Designing a minibinder against an Ascomycota protein similar to eukaryotic translation initiation factor 4E type 3-A

Target sequence: MSATPIDTKIPQVTATVTSPSVDSPDGSKRAELRMTMLKKLRPYPLSHEWEFWHEKDDPDADLVKWDDRLTKTADINTVQSFWQVFNNTPFVGLPIKYSMHLFKKDVKPLWEDPFNVNGGAWTFRVPKDKGLDFWREILMMAIGEILQEVVHVKKGIVRFNSYLIQVWTKDATNEASRQAVLQRIKESLPAELSAPTEGERAFYKKHTDHKGYTAKPTAA

Starting binder sequence: MEETAKSLLKDLDKALKSEGEDRNEVIYRILKKTYKLQREVIENIDDPEMREIAKEFLRNKIGY

Modelled complex:
Amino acid sequence: MSATPIDTKIPQVTATVTSPSVDSPDGSKRAELRMTMLKKLRPYPLSHEWEFWHEKDDPDADLVKWDDRLTKTADINTVQSFWQVFNNTPFVGLPIKYSMHLFKKDVKPLWEDPFNVNGGAWTFRVPKDKGLDFWREILMMAIGEILQEVVHVKKGIVRFNSYLIQVWTKDATNEASRQAVLQRIKESLPAELSAPTEGERAFYKKHTDHKGYTAKPTAA
Amino acid sequence: MEETAKSLLKDLDKALKSEGEDRNEVIYRILKKTYKLQREVIENIDDPEMREIAKEFLRNKIGY
């Protein structure tokens, strides 16, 4: 089987970017430097591995059926693999009934997981035109692990021209911990993205206070 | 832009020497600077056709 002769016909095309441009050399050279830097970045490991999952919105949600609603879409463990996944995920135009999750490997994105059972979430109501930018910032904070004991973030479906973006925290009864997460988010966001963290646009809710929560009687 | 690239290289070196919460701060800065570089590549291309080529490259290559 001759598998290789056809592949040698690929033309060797020098990018036009190598052509001399005496009129604006700084512009072309700056673009080349930026591309060279991005190409030469070694894989840089994150502190932990993370998984992207998407969730089908199920109006008859049942915690015992979580594996029917969730599909893993990617693993990330480096700065580069994060950007490869993020840049190739069509966050705009997702089906109206799908949510996106990022969580630390080995943690289930469910209320009954031991890490989440006593937890809750900050929810931010983000206008649709800021939703992707806000989501990107939250993702970077999560995988950079600058948010105290946050292992799970979620971008909900678009409702009323807004996204509900959630940051899950471990202990809903620990108000200092909840506030530390909120304050770090406020400190880290660009000013133009800070509005969703203010007033009634940001709220905290225990997982056990959700309408759909049905804890199995474990007190037996 | 050249300052962003030099600052990123400095952070990469610092991350190799850091642990715990200090390393997390450096990783976070690296994430932000790599985003800034991607944006600056796109914003500094005037030709619309070349700009679209660069966007496609960033989608397909930046994550290796």

Every structure and effect described here was predicted, and none rests on a binding measurement.

1. With L31R and K32Y in place, the target was predicted to be engaged far worse than by the parent sequence, the starting binder, which was kept. In helix 2, binder Leu31 had rested against target Val79, Phe82, Met140 and Ile143, and Lys32 against target Met140. The variant could not be placed with confidence. Forcing a charged arginine into that hydrophobic patch was a likely cause, although the two replacements were not tested separately.

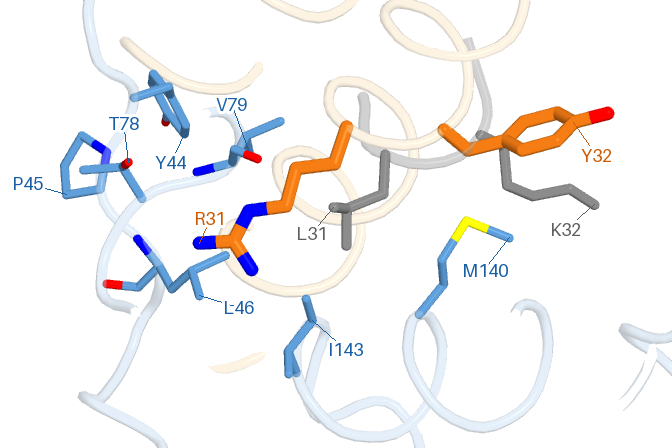
L31R and K32Y, laid onto the earlier pose near target Val79, Met140 and Ile143, with old side chains gray, new ones orange and target residues blue. In every panel, a dashed line is a polar contact in that particular model; some don't hold up in repeat predictions, and the text doesn't count them.

2. The binder bearing L16V was predicted to engage the target about as tightly as the parent sequence did. Leucine and valine at this helix 1 position both only grazed target Tyr44, so shortening the side chain gave up little. Binder Arg23 also lost its hydrogen bond to target Ser47 without evident cost. The replacement was not carried forward.

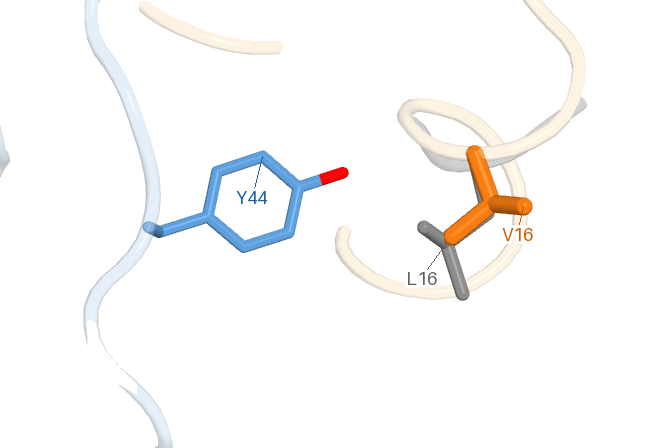
L16V beside target Tyr44.

3. N60K left the binder's predicted affinity essentially unchanged, and the parent sequence stayed. Binder Asn60, in helix 3, had brushed target Gln84 and Asn88, while the lysine brushed only Asn88 and formed no salt bridge. The binder shifted, bringing its Leu58 against target Met35 and its Ile62 against target Lys39, but these contacts brought no net benefit.

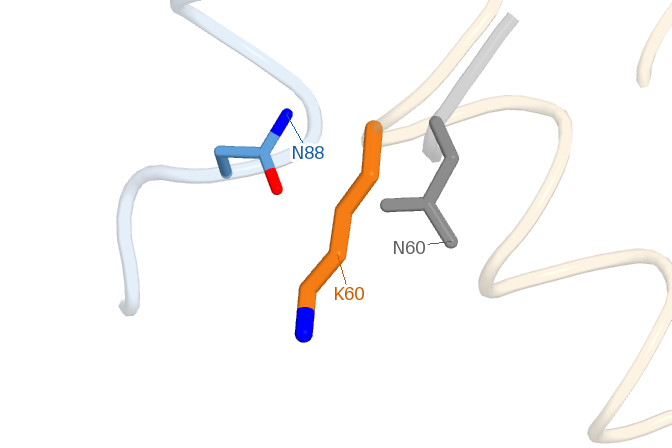
N60K near target Asn88.

4. With N44D in place, the target was engaged about as well as by the parent sequence in the prediction. Binder Asn44, in a loop, had no consistent partner, whereas the aspartate formed salt bridges with target Arg30 and Arg34. The charges were complementary, but exposed ion pairs often barely repay the cost of displacing water, which may explain the result. The replacement was dropped.

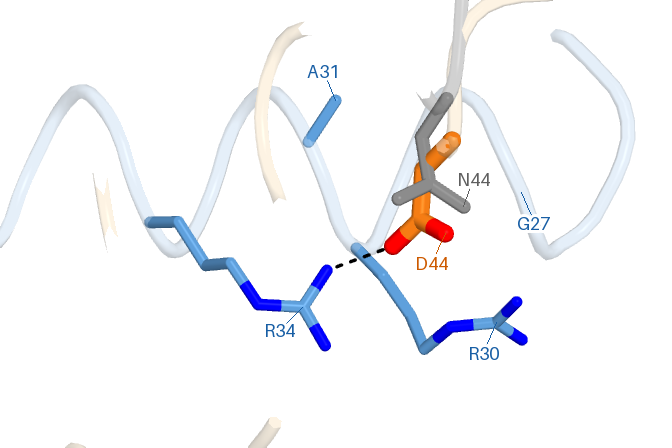
N44D with target Gly27, Arg30, Ala31 and Arg34.

5. The binder bearing K32E and Q38M was predicted to engage the target less tightly than the parent sequence, and was set aside. In helix 2, Glu32 still lay against target Met140, as the lysine had. Binder Gln38 had packed against target Trp83 and hydrogen-bonded to target Asn87; methionine, lacking the amide, only skimmed Asn87. Hydrogen bonds from binder Arg23 and Asn24 also disappeared. Either the lost amide or the charge reversal could have been responsible.

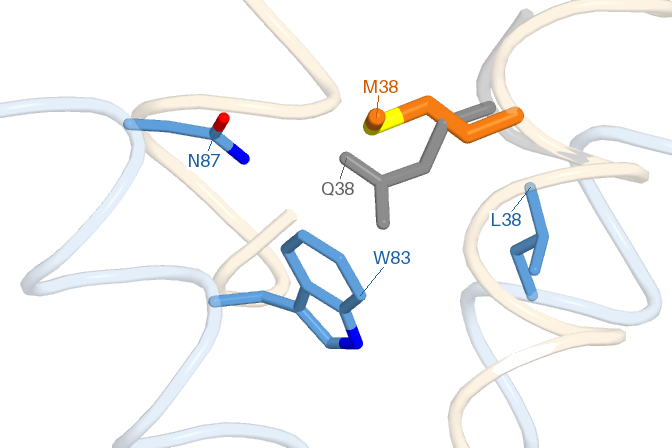
Q38M with target Leu38, Trp83 and Asn87.

6. L12V and R59W together made the binder neither stronger nor weaker in predicted binding. In helix 1, Val12 kept the leucine's contact with target Tyr44. In helix 3, Arg59 had lain along target Asn87 and Asn88, and the tryptophan reached only Asn87 as the binder moved. These polar residues probably offered a large ring little hydrophobic surface to cover. Neither replacement was retained.

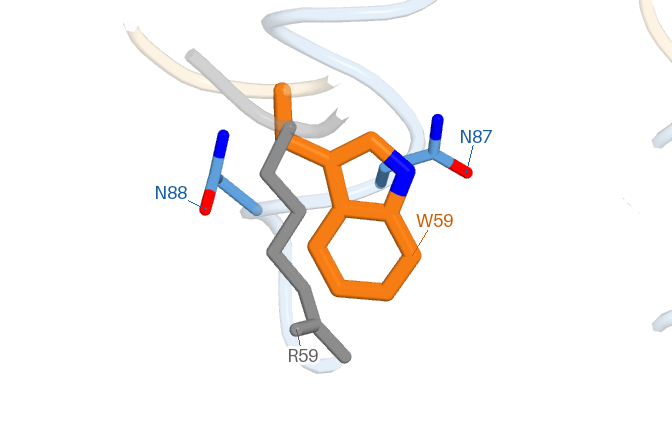
R59W near target Asn87 and Asn88.

7. With L12F and F57W in place, modelled binding was about equal to that of the parent sequence, which remained. Binder Phe12 added target Leu41 to the existing Tyr44 contact. In helix 3, Trp57 settled against target Met35 and Lys39, where phenylalanine had only grazed Met35. The binder shifted, and its Lys32 paired with target Glu137. The contacts did not explain why this extra packing yielded no gain.

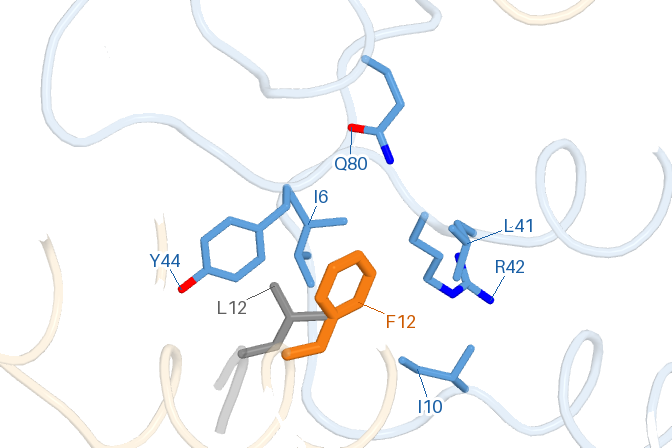
L12F with target Leu41, Arg42, Tyr44 and Gln80.

8. The binder bearing L58F and I62V was expected to hold the target about as tightly as the parent sequence did. In helix 3, Leu58 had lacked a stable contact, while Phe58 met target Met35 and Leu38 and made a backbone hydrogen bond to target Asn87. Binder Ile62 had touched that same Leu38, but in the shifted pose the valine merely brushed target Lys39 and Gln84. Gain and loss may have cancelled, and the pair was not kept.

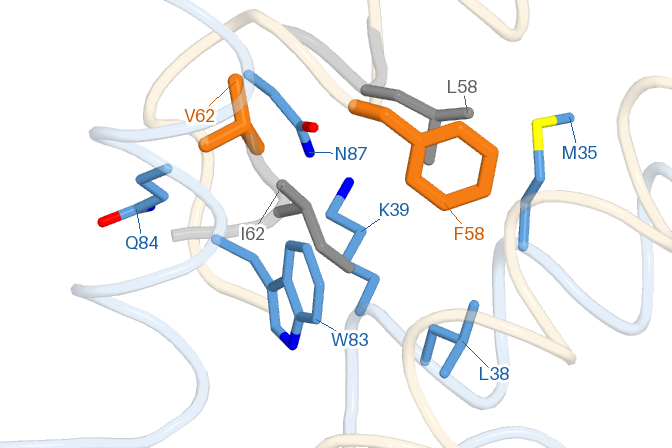
L58F and I62V with target Met35, Leu38, Lys39, Gln84 and Asn87.

9. Y28L and R59K made little difference to predicted affinity, so the parent sequence stood. Binder Tyr28, in helix 2, had spanned target Met140, Met141, Ile146 and Ser188; leucine retained Met140 and Ile146. Binder Lys59 kept target Asn88 but lost Asn87, and Lys32 gained a salt bridge with target Glu137. A smaller hydrophobic residue thus seemed tolerable at binder position 28, at least in this combination.

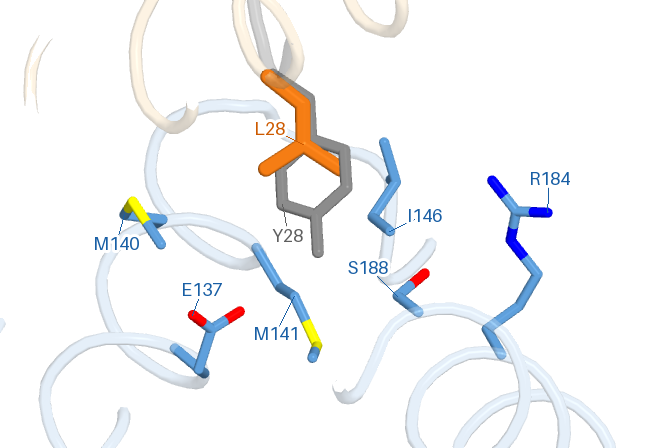
Y28L with target Met140, Met141, Ile146 and Ser188.

10. With Y35V and F57W in place, the target was predicted to be engaged worse than by the parent sequence, and both were discarded. Binder Tyr35, in helix 2, had packed against target Trp83 and Arg136 and hydrogen-bonded to the arginine. Valine touched both, plus target Met140, but could not make that bond. Binder Trp57 found no lasting contact, and the pose shifted. Since F57W had appeared in design 7 without net harm, losing the tyrosine was the likelier cause.

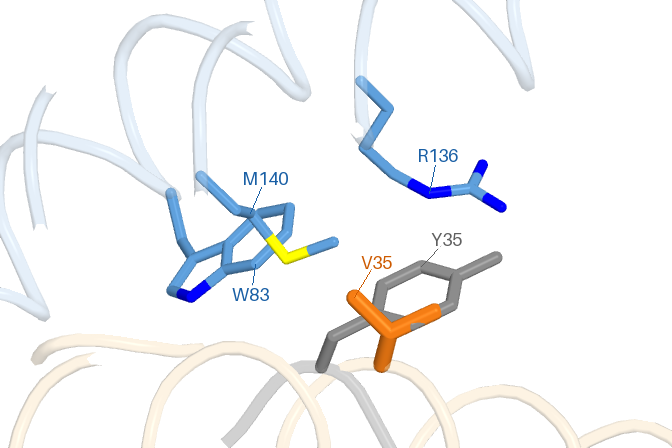
Y35V with target Trp83, Arg136 and Met140.

11. The binder bearing R23Y and T34I was predicted to engage the target far more tightly, and became the new parent sequence. Both positions lay in helix 2. Tyr23 kept the arginine's hydrogen bond to the backbone of target Pro45 but gave up target Tyr44 and Ser47. Binder Thr34 had touched target Val79 and hydrogen-bonded to Trp83; isoleucine instead nestled against target Leu38, Leu41 and Trp83. The binder shifted, its Glu2 forming a salt bridge with target Arg30 and its Leu8 meeting target Met37. A nonpolar side chain plausibly suited the surroundings of position 34 better, but neither replacement could be credited alone.

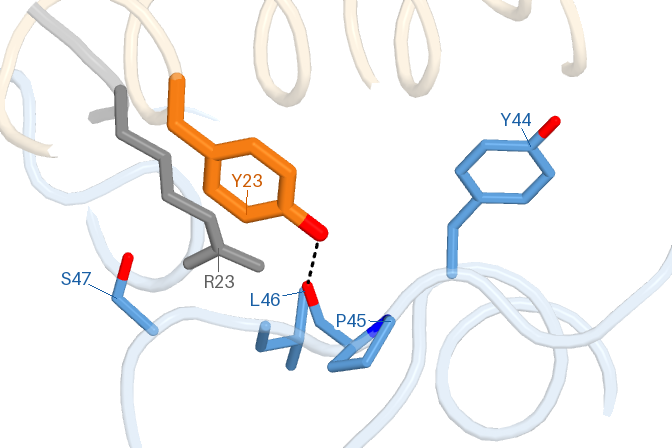
R23Y with target Tyr44, Pro45, Leu46 and Ser47.

12. I34V and F57Y weakened predicted binding relative to the new parent sequence, and were not kept. Binder Val34, a carbon smaller than isoleucine, held on to target Leu41 and Trp83 but lost Leu38. Binder Tyr57 lay against target Met35 and Lys39, just as phenylalanine did in this parent. Poorer filling at position 34 was a reasonable explanation, though binder Ile62 and Tyr64 also lost contacts and the added hydroxyl could have contributed.

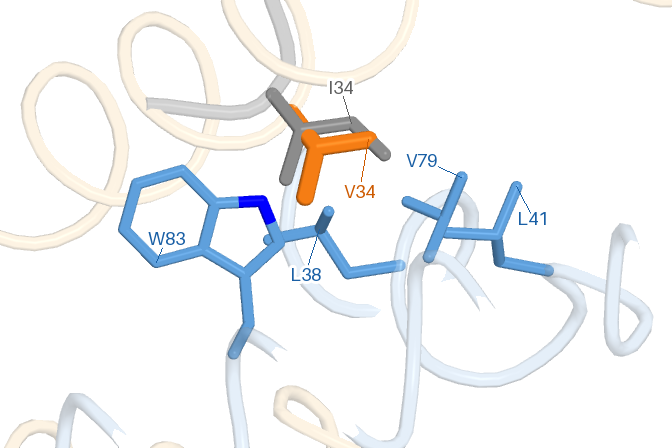
I34V with target Leu38, Leu41, Val79 and Trp83.

13. With L12F alone in place, modelled engagement of the target was worse than for the parent sequence, which was retained. Binder Leu12 had sat against target Leu41 and Tyr44, whereas the phenylalanine met Lys40 and Tyr44. Helix 1 changed its footing: binder Asp13 paired with target Lys40, while Leu8 left target Met37. The contacts did not clearly explain the decline. Design 7 had tolerated this ring, so its effect apparently depended on the surrounding sequence and pose.

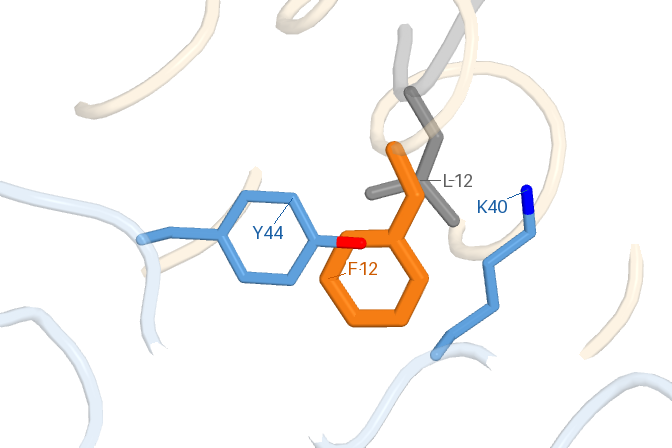
L12F near target Lys40 and Tyr44, with the old binder laid onto the new pose.

14. The binder bearing Y28L and K32P was predicted to engage the target far less tightly than the parent sequence, and was abandoned. Binder Tyr28 and Lys32 had both covered target Met140, but the variant had no reliable bound arrangement. Y28L had been tolerated in design 9, which pointed toward the proline. Lacking a backbone amide hydrogen, proline probably disrupted helix 2 in the middle of its binding face.

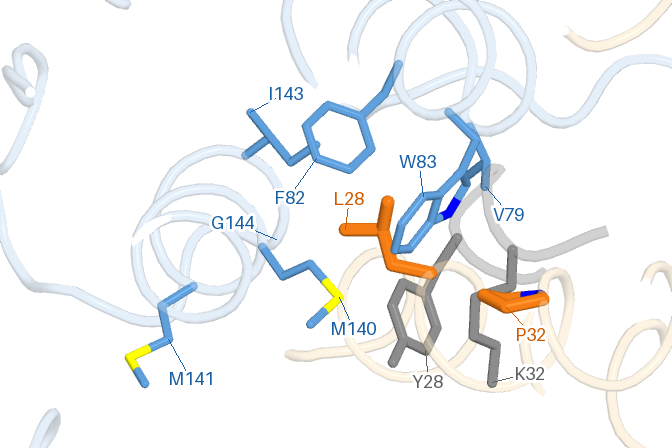
Y28L and K32P near target Trp83, Met140, Met141 and Ile143.

15. Y35E lowered the binder's predicted affinity, leaving the parent sequence in place. The glutamate still lay against target Trp83 and Arg136, and exchanged the tyrosine's hydrogen bond for a salt bridge with Arg136. However, it also put negative charge close to target Glu137. Together with design 10, this suggested that the site preferred an uncharged ring with a hydrogen-bonding tip, which neither valine nor glutamate supplied.

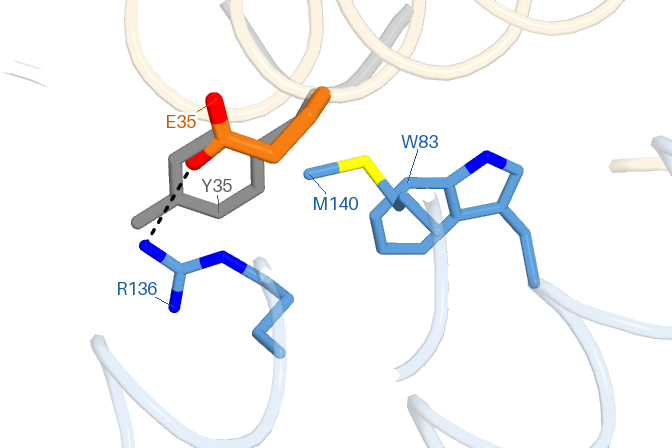
Y35E with target Trp83, Arg136 and Met140.

16. With K61F in place, the target was predicted to be engaged better, and this design became the parent sequence. Binder Lys61, in helix 3, had only skimmed target Leu38 and Lys39. The phenylalanine packed against target Leu41, Tyr44 and Gln80, probably gaining by covering largely nonpolar surface. As the pose adjusted, binder Asp13 paired with target Lys40, and binder Ile34 lost target Leu38 and Leu41. The improvement belonged to this single replacement, though it involved rearrangement across the interface.

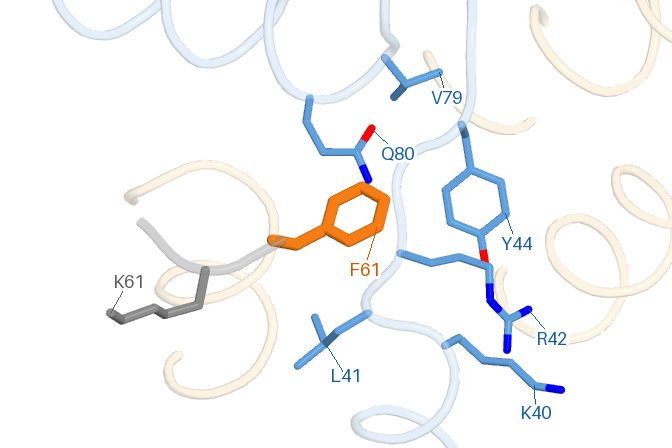
K61F with target Leu41, Tyr44, Val79 and Gln80.

17. The binder bearing K32W and I53P was expected to hold the target less tightly than the parent sequence, which was kept. Binder Lys32 had rested on target Met140, while tryptophan made only glancing contact with Met140 and Glu137. In helix 3, Ile53 had packed against target Arg30 and Arg34; proline retained only Arg30, and nearby binder Met50 lost that arginine. A poorly seated ring, a distorted helix or both could have been to blame.

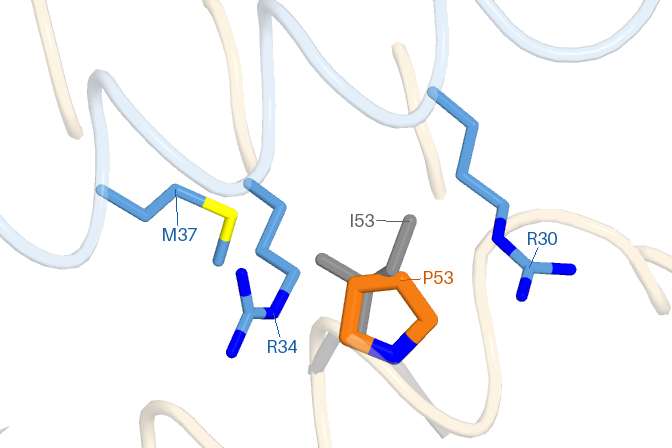
I53P with target Arg30, Arg34 and Met37.

18. I62V left predicted binding about level with the parent sequence, and was not adopted. Binder Ile62 had packed against target Gln80 and Trp83. Valine kept Trp83 and made a backbone hydrogen bond to target Gln84, while binder Phe61 gained target Val79. These small exchanges apparently balanced, consistent with the tolerance for valine in design 8.

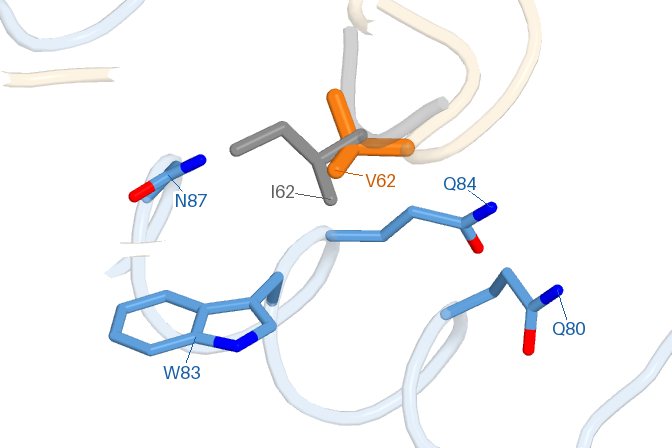
I62V with target Gln80, Trp83, Gln84 and Asn87.

The best binder overall was design 16, carrying R23Y, T34I and K61F. It had a confidently modelled interface and was predicted to bind far better than the starting binder.

Final binder sequence: MEETAKSLLKDLDKALKSEGEDYNEVIYRILKKIYKLQREVIENIDDPEMREIAKEFLRNFIGY

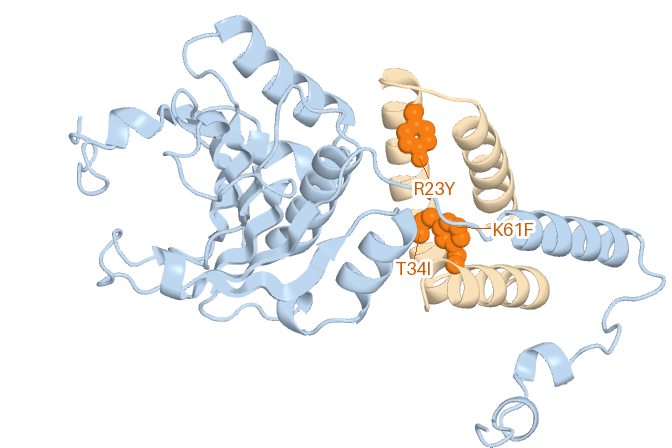
The final complex, with the target pale blue, the binder pale orange and side chains that differ from the start shown as orange spheres.

For this target, the predictions favored an intact helix 2 presenting a hydrophobic face. Binder Leu31 sat at its center, against target Val79, Phe82, Trp83, Met140 and Ile143. It was flanked by a hydrophobic residue at position 28, covering target Met140 and Ile146, and by Tyr35, hydrogen-bonded to target Arg136. Isoleucine at binder position 34, against target Trp83, and tyrosine at 23, beside target Pro45, were favored as a pair. The clearest single gain was phenylalanine at binder position 61, against target Leu41, Tyr44 and Gln80.

Around this core, the favored design kept Leu12 against target Tyr44, Lys32 over target Met140 and Gln38 bonded to target Asn87. Its acidic residues met target Arg30, Arg34, Lys40 and Arg184, although new salt bridges did not by themselves ensure improvement. Binder positions 16, 44, 59, 60 and 62 tolerated the replacements tried. The predictions argued against glutamate at binder position 35 and, in the later pose, phenylalanine at 12. On evidence from paired replacements only, they also disfavored charge at binder position 31, valine at 34 or 35, replacing Lys32, and proline within the binding helices.